# Mutating a helical minibinder against a Tannerella Rieske protein

The binder covers a patch of loops and neighbouring strands on a Rieske domain-containing protein from Tannerella, where hydrophobic side chains lie among aspartates and exposed backbone groups. It is 64 residues long and meets this surface with two helices joined by a loop. All structures and binding outcomes here are computed, not measured.

Target: MTRRLHTLLLAAALLLTIAACTEKNPIDNYPVALRLDLTFSDKALRTTPSAATYTRHSHPLNNAYRAFGFGGVLVVHGIDGEYYAFDLACPHENLRSVLIEPDADVIYAICPQCGTKYLINDGSGAVVEGPSRHGLKRYNVGREGVSTLVVYN

Starting binder: SWRIIIYYQTIRIIKEMKRNIKIIKRIIKKPKNKRIRKRLRKQLRKSIIRYHIKIQINIIILEA

The two are predicted to dock like this:
């Protein structure tokens, strides 16, 4: 094996390890596909701050609510007027059944099992305090016209 | 008339703004993490700018 080929194999191996290390959130990748109607079904999200939770147990599986991610989806209307989305599963517990709970002011969400507090109002999902080494898993939110939100990954 | 609607909408916007600023000001210093405090300050600033713009738009509409 030539020195140049050995060097290329080492570089390729390093790139593969770097790619593996960049997957930071332990929450498994499951499809997210929600269409939220702010004029009717999902009108609670019009106000700020507000939050709504979407799970296959709380919402029907239909054309609007097609996929709920790993533990479910939390949608937040921040005081900045923007919409943010996260997986409901606590990254520390990493169970589909252990879900974060937004506070009354929609600033934080708290895991009821481990007590980790996450910042949700600015869309970061960052750990404020508690044992989690990872923030919340984030999803994309887009607009479709004036009154429809599309949540996806 | 539509002016009355815009007037009451503006009152609601001001009430919402006051509530949201009060909430953030109460908690903005509590986190120990400097990065988290910086994020909360940014959220407060973005909220104030958003409400200022919304109120200014309504004032312009009322003057037309």
């Amino acid at each position: 094996m030539t020195r140049r080929l050995h060097t290329l194999l080492l570089a390729a191996a390093l790139l593969l390890t770097i790619a593996a290390c960049t997957e930071k959130n332990p929450i498994d990748n499951y499809p997210v596909a929600l269409r939220l109607d702010l004029t009717f079904s999902d009108k609670a999200l019009r106000t700020t701050p507000s939050a709504a939770t979407y799970t296959r147990h709380s919402h029907p599986l239909n054309n609007a609510y097609r996929a709920f991610g790993f533990g479910g989806v939390l949608v937040v209307h921040g005081i900045d007027g923007e919409y943010y989305a996260f997986d409901l599963a606590c990254p520390h517990e990493n169970l589909r059944s252990v879900l974060i709970e937004p506070d009354a002011d929609v600033i934080y969400a708290i895991c009821p099992q481990c007590g980790t507090k996450y910042l949700i109002n600015d869309g970061s999902g960052a750990v404020v305090e508690g044992p989690s080494r990872h923030g919340l898993k984030r999803y994309n939110v887009g607009r479709e016209g004036v009154s429809t939100l599309v949540v996806y990954n | 008339s539509w002016r009355i609607i815009i007037y009451y909408q503006t009152i609601r916007i001001i009430k919402e703004m006051k509530r949201n600023i009060k909430i953030i000001k109460r908690i903005i210093k509590k986190p120990k993490n400097k990065r988290i405090r910086k994020r909360l300050r940014k959220q407060l600033r973005k909220s104030i700018i958003r409400y200022h713009i919304k109120i200014q738009i309504n004032i312009i509409i009322l003057e037309a």

Each candidate is made from and compared with the current lead, initially the starting binder. Residues belong to the binder unless marked as the target's.

## Asn20 to Met, Ile24 to Val

In helix 1, both residues touch target Ile79, and Asn20 hydrogen-bonds to target Thr48's backbone. Is this pair's effect on affinity positive, negative, or null?

Prediction: Strongly negative. No reliable binding arrangement emerges, perhaps because methionine cannot supply that hydrogen bond.

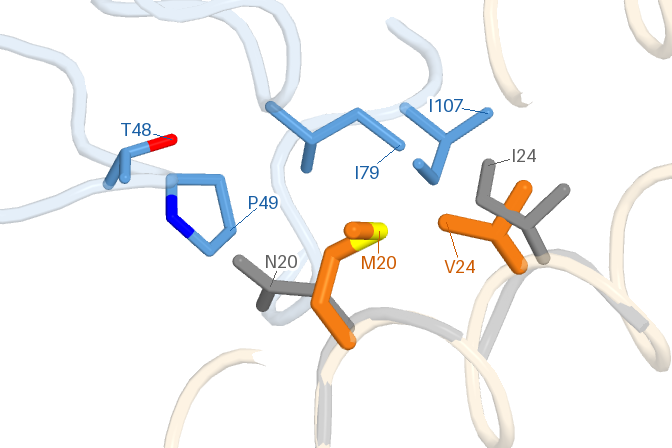
Asn20 to Met and Ile24 to Val are overlaid on the earlier pose, old side chains gray and new orange, with target Thr48 and Ile79 in blue. These views use one predicted model apiece and draw its polar contacts as dashes; some don't hold up in repeat predictions, and the text doesn't count them.

## Glu16 to Lys, Asn20 to Ser, Pro31 to Ser

Asn20 bonds to target Thr48, which Glu16 grazes, while loop residue Pro31 brushes target Tyr108 and Val128. Do these mutations improve recognition?

Prediction: No, recognition worsens sharply. Ser20 touches target Ile79 but loses the bond, possibly through shorter reach. Lys16 and Ser31 find no steady partners.

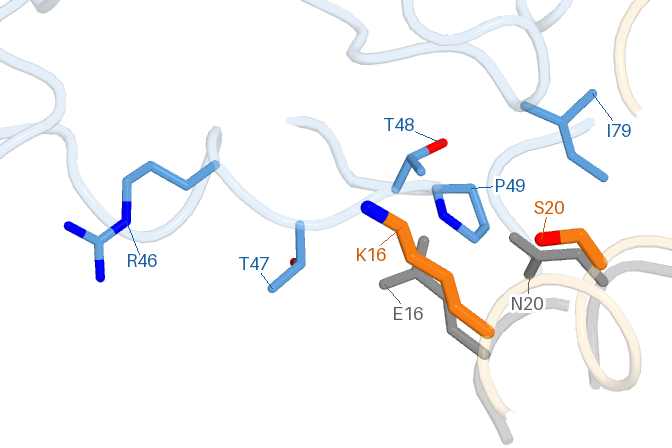
Asn20 to Ser and Glu16 to Lys appear with target Thr48 and Ile79.

## Ile27 to Leu, Pro31 to Ala, Leu40 to Tyr

Ile27 rests on target Ile107 and Tyr108, while Pro31 and Leu40 skim that hydrophobic patch. Is this candidate predicted to bind more strongly?

Prediction: No, it appears to bind far more weakly. Its placement is uncertain; a bulky tyrosine may crowd the patch.

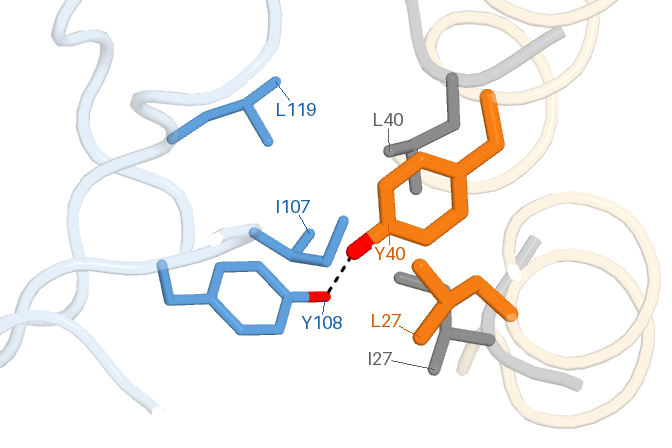
Leu40 to Tyr and Ile27 to Leu appear with target Ile107, Tyr108 and Leu119.

## Ile24 to Val, Arg50 to Tyr

Ile24 contacts target Ile79, and Arg50, in helix 2, lies against target Asp80 and Gly81. Does this pair weaken or strengthen binding?

Prediction: It strengthens binding, and this candidate becomes the current lead. Val24 only grazes target Ile79 and Ile107. Tyr50 keeps arginine's partners, and its flat ring may suit the exposed glycine, though neither mutation is tested alone.

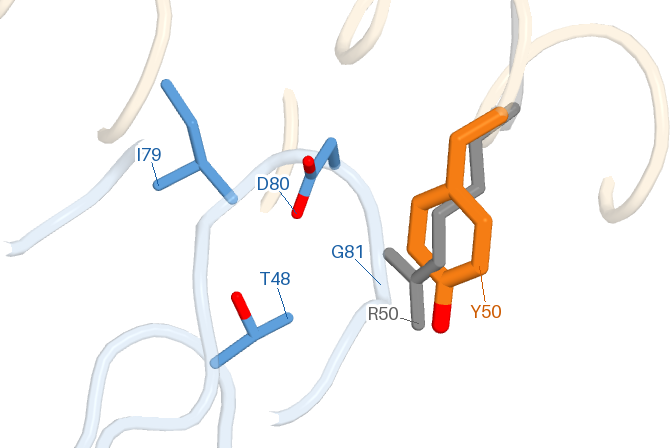
Arg50 to Tyr appears with target Asp80 and Gly81.

## Asn20 to Asp, Ser47 to Ala, Tyr50 to Arg

Asn20 and Ser47 bond to the backbone of target Thr48 and Ile79, respectively; Tyr50 covers target Asp80 and Gly81. Do these mutations leave the target bound more firmly?

Prediction: No, much less firmly. The binder shifts, and although Arg50 bonds to target Asp80's backbone, both earlier bonds vanish, probably because aspartate and alanine side chains cannot donate them.

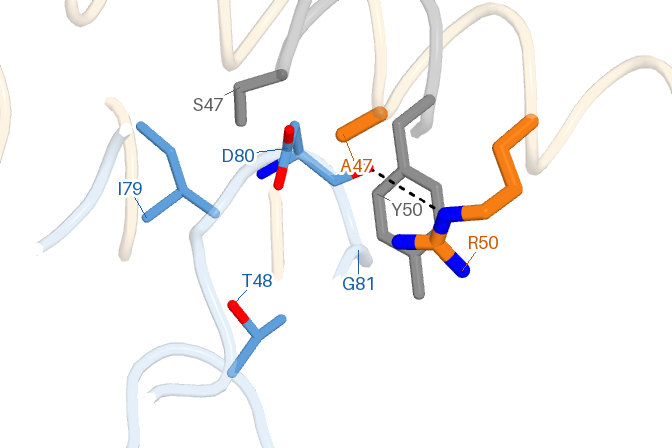
Tyr50 to Arg and Ser47 to Ala appear with target Ile79, Asp80 and Gly81.

## Gln43 to Leu, Ser47 to Ala, Tyr51 to Asn

Along helix 2, Gln43 bonds to target Asn121 and Ser47 to target Ile79, which Tyr51 brushes. Is the effect on affinity positive, negative, or null?

Prediction: Negative. Leu43 and Ala47 still contact those partners but lose their hydrogen bonds, the likely cost. Asn51 remains peripheral.

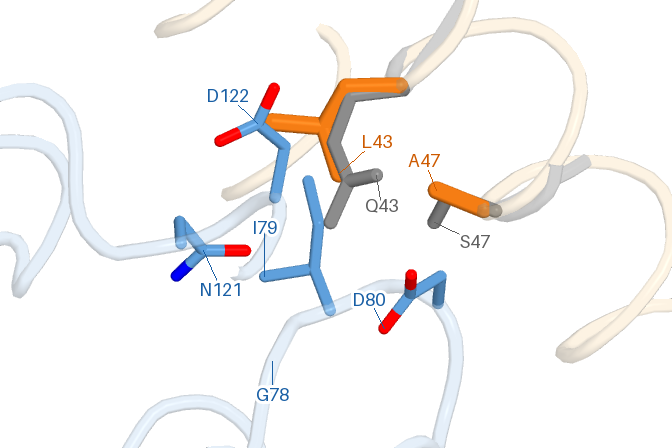
Gln43 to Leu and Ser47 to Ala appear with target Ile79 and Asn121.

## Arg12 to Phe, Pro31 to Glu, Tyr51 to His

Arg12, in helix 1, has no steady partner, Pro31 touches target Val128, and Tyr51 skims target Thr48 and Ile79. Do these mutations improve recognition?

Prediction: Yes, recognition improves, and all three enter the current lead. Phe12 rests on target Thr47, Glu31 hydrogen-bonds to target Tyr108, and His51 stays marginal. Glu16 and Asn20 gain bonds to target Thr48, so the benefit may be shared across several sites.

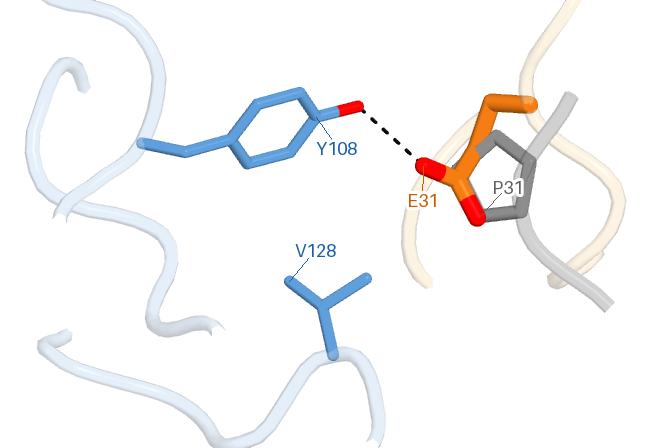
Pro31 to Glu appears with target Tyr108 and Val128.

## Glu16 to Leu, Arg19 to Tyr, Glu31 to Ile

Glu16 and Glu31 bond to target Thr48 and Tyr108, respectively; Arg19 grazes target Pro49. Does this set weaken or strengthen binding?

Prediction: It weakens binding greatly. No convincing complex forms, plausibly because hydrocarbon side chains cannot replace the glutamates' hydrogen bonds.

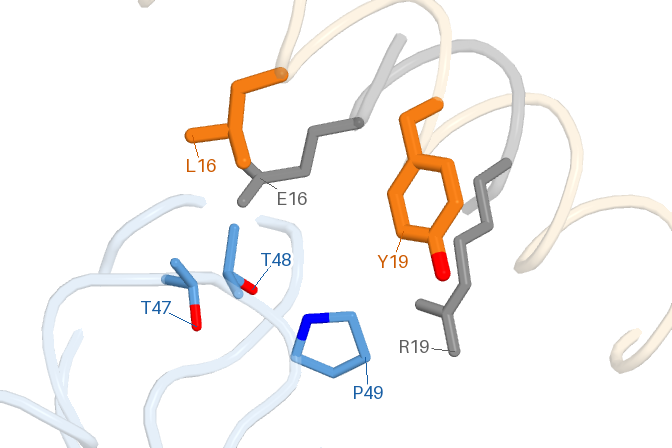
Glu16 to Leu and Arg19 to Tyr appear with target Thr48 and Pro49.

## Glu16 to Leu, Ile36 to Trp, Ser47 to Trp

Glu16 and Ser47 bond to target backbone, while Ile36, in helix 2, sits against target Leu119 and Val128. Is this candidate predicted to bind more strongly?

Prediction: No, it appears much weaker. It has no dependable pose; two tryptophans may be too large for these positions.

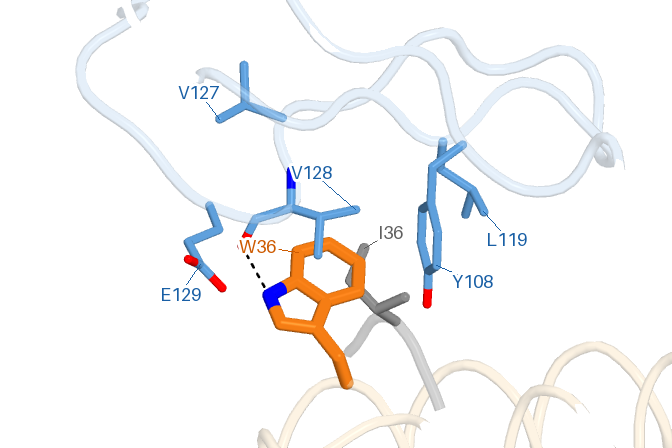
Ile36 to Trp appears with target Leu119 and Val128.

## Arg26 to Asn, Glu31 to Ile, Asn33 to Leu

Arg26 brushes target Asp105. From the loop, Glu31 bonds to target Tyr108 and Asn33 to target Val128's backbone. Do these mutations hold the target more firmly?

Prediction: No, far less firmly. The binder cannot be placed reliably, which may reflect the loss of the loop's polar groups.

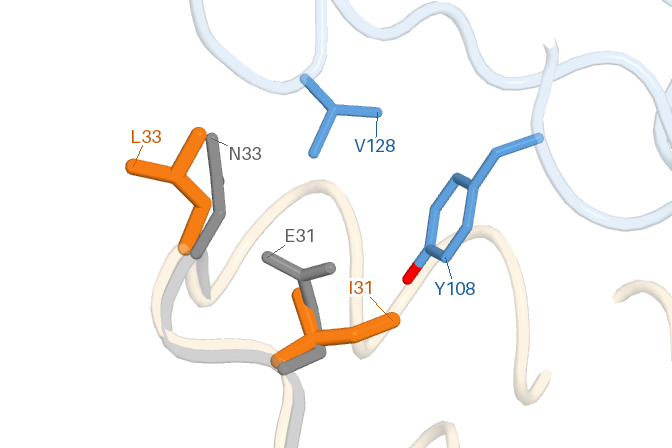
Glu31 to Ile and Asn33 to Leu are overlaid on the earlier pose with target Tyr108 and Val128.

## Gln43 to Asn, Ser47 to Met, Tyr50 to Asp

These helix 2 residues line target Ile79, Asp80 and Gly81, with Gln43 also bonding to target Asn121. Is the effect on affinity positive, negative, or null?

Prediction: Strongly negative. No trustworthy pose results. Asn43 may fall short, Met47 lacks a hydroxyl, and Asp50 could repel target Asp80.

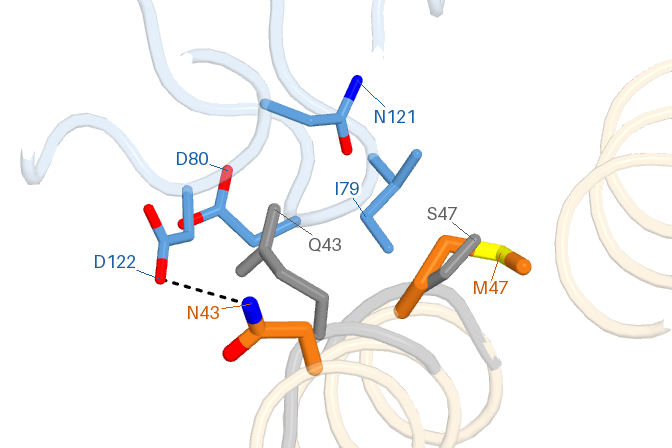
Gln43 to Asn and Ser47 to Met appear with target Ile79, Asp80 and Asn121.

## Glu16 to Ser, Gln43 to His, Tyr50 to Asn

Glu16 bonds to target Thr48 and Gln43 to target Asn121; Tyr50 covers target Asp80 and Gly81. Do these mutations improve recognition?

Prediction: No, recognition worsens greatly. His43 preserves glutamine's bonds, so the cause may lie elsewhere: Ser16 scarcely reaches target Thr48, and Asn50 trades ring packing for a bond to target Asp80's backbone.

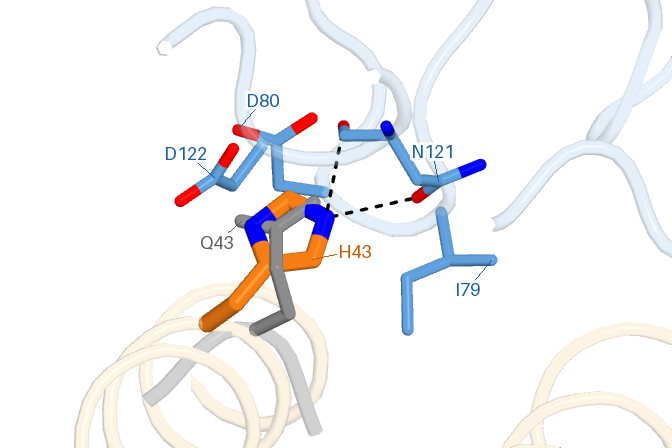
Gln43 to His appears with target Asn121 and Asp122.

## Leu44 to Tyr, Tyr50 to Phe

Leu44 grazes target Ile79, and Tyr50 lies on target Asp80 and Gly81. Does this pair weaken or strengthen binding?

Prediction: It weakens binding sharply. Tyr44 settles against target Ile79, but Phe50 loses steady contact. The missing hydroxyl may matter, or Tyr44 may displace the helix.

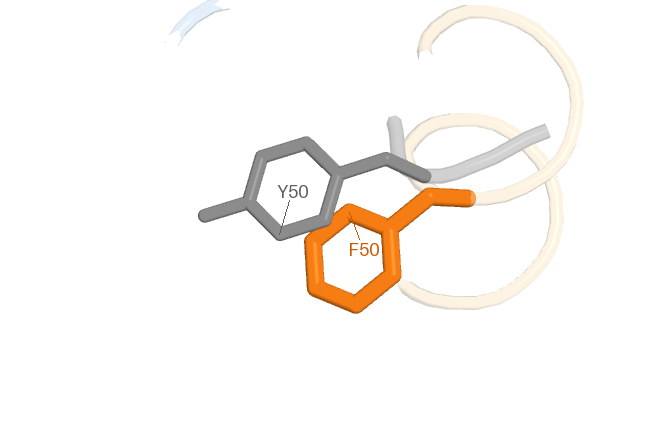
Tyr50 to Phe is shown with the old binder overlaid on the new pose and no target residue near enough to draw.

## Asn20 to His, Arg39 to Lys

Asn20 bonds to target Thr48's backbone and side chain; Arg39, in helix 2, forms a salt bridge with target Asp122. Is this candidate predicted to bind more strongly?

Prediction: No, it appears far weaker. His20 keeps only the backbone bond, and its ring may disturb Phe12 and Glu16, which lose contacts. Lys39 loses the bridge, suggesting that charge alone is insufficient.

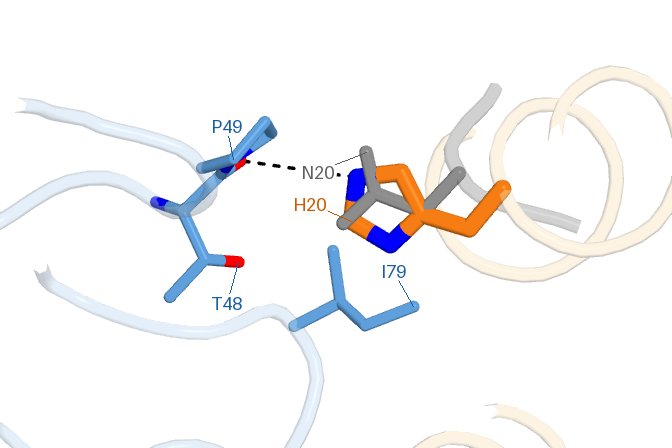
Asn20 to His appears with target Thr48, Pro49 and Ile79.

## Ile27 to Met, Gln43 to Met

Ile27 contacts target Ile107 and Tyr108, and Gln43 bonds to target Asn121. Do two methionines leave the target bound more firmly?

Prediction: No, less firmly. Both lie against the target, but their packing apparently cannot offset the hydrogen bonds lost at position 43 and at Glu31.

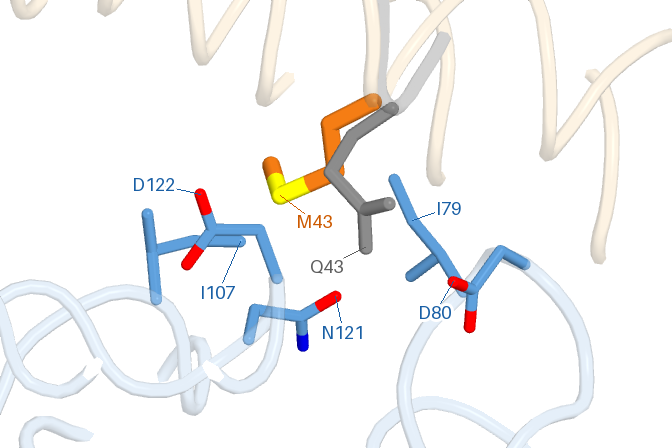
Gln43 to Met appears with target Ile79, Ile107 and Asn121.

## Asn20 to Glu, Gln43 to Leu

These amides bond to target Thr48 and Asn121, respectively. Is the effect of replacing them positive, negative, or null for affinity?

Prediction: Strongly negative. Glu20 merely touches target Thr48, Leu43 loses target Asn121, and Glu16's bonds disappear, probably loosening both helices.

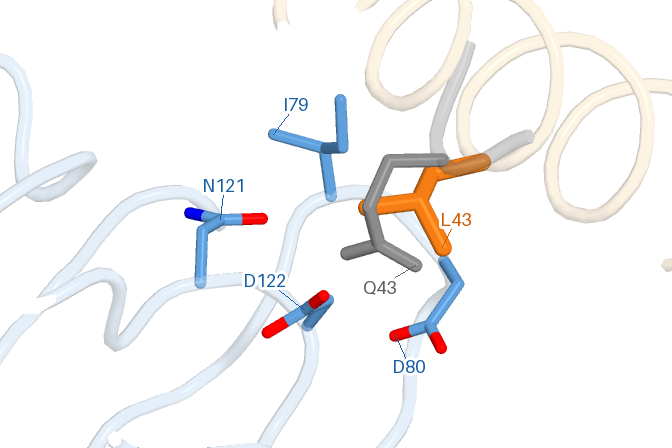
Gln43 to Leu appears with target Asp80, Asn121 and Asp122.

## Asn20 to Phe, Ile27 to Val, Asn33 to Ser

Asn20 and Asn33 bond to target Thr48 and Val128, respectively; Ile27 meets target Ile107 and Tyr108. Do these mutations improve recognition?

Prediction: No, recognition worsens. Val27 keeps its partners, but Ser33 disengages and the bonds to target Thr48 vanish. Phe20 leans on target Pro49, perhaps compensating partly.

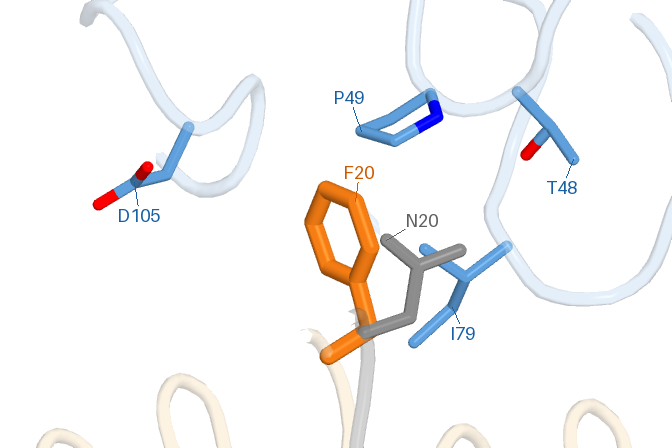
Asn20 to Phe appears with target Thr48 and Pro49.

## Arg26 to Lys, Gln43 to Arg, Lys46 to Tyr

Arg26 skims target Asp105, Gln43 bonds to target Asn121, and Lys46 touches target Asp80. Does this set weaken or strengthen binding?

Prediction: It weakens binding greatly. Lys26 has no steady partner, and Tyr46 keeps lysine's. Arg43 exchanges glutamine's bonds for a salt bridge with target Asp80, seemingly a poor trade.

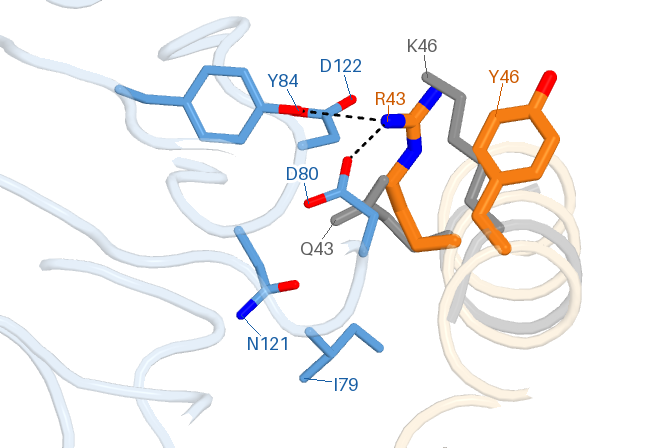
Gln43 to Arg and Lys46 to Tyr appear with target Asp80 and Asn121.

## Ile27 to Lys, Ser47 to Ile

Ile27 rests on target Ile107 and Tyr108; Ser47 bonds to target Ile79's backbone. Is this candidate predicted to bind more strongly?

Prediction: No, it appears much weaker. Its pose is unresolved, possibly because Lys27 brings charge to a hydrophobic patch and Ile47 replaces a hydroxyl with bulk.

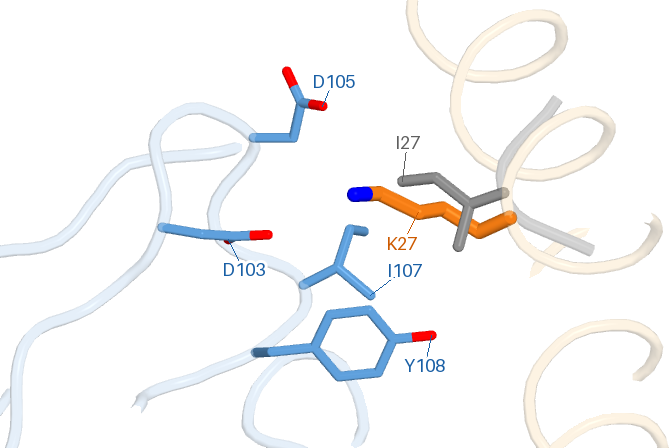
Ile27 to Lys appears with target Asp105, Ile107 and Tyr108.

## The resulting design

The best predicted binder carries Ile24 to Val, Arg50 to Tyr, Arg12 to Phe, Pro31 to Glu and Tyr51 to His.

Final binder: SWRIIIYYQTIFIIKEMKRNIKIVKRIIKKEKNKRIRKRLRKQLRKSIIYHHIKIQINIIILEA

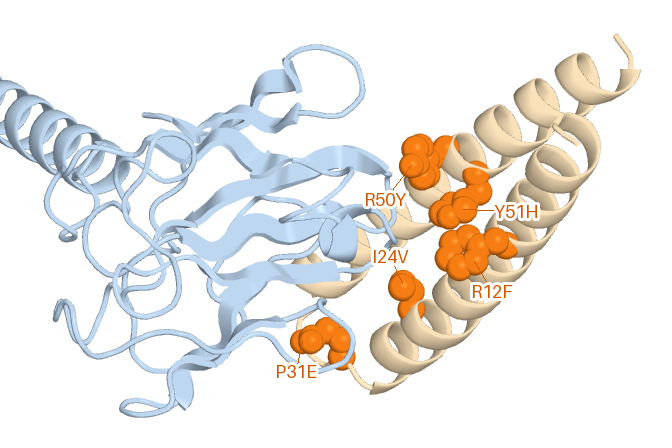
The final complex shows the target in pale blue, the binder in pale orange and the mutated side chains as orange spheres.

## What does this target want?

Because every candidate combines mutations, preferences at single positions are inferences. The predictions favor well-placed hydrogen bonds: Glu16 and Asn20 to target Thr48, Gln43 to target Asn121, small Ser47 to target Ile79, and Glu31 and Asn33 to target Tyr108 and Val128. They also favor moderately sized hydrophobic side chains at 24, 27 and 36, phenylalanine at 12, tyrosine at 50, and arginine at 39 facing target Asp122.

They disfavor replacing Asn20, Gln43 or Ser47, crowding helix 2 with additional large rings, and trading hydrogen bonds for hydrophobic contact.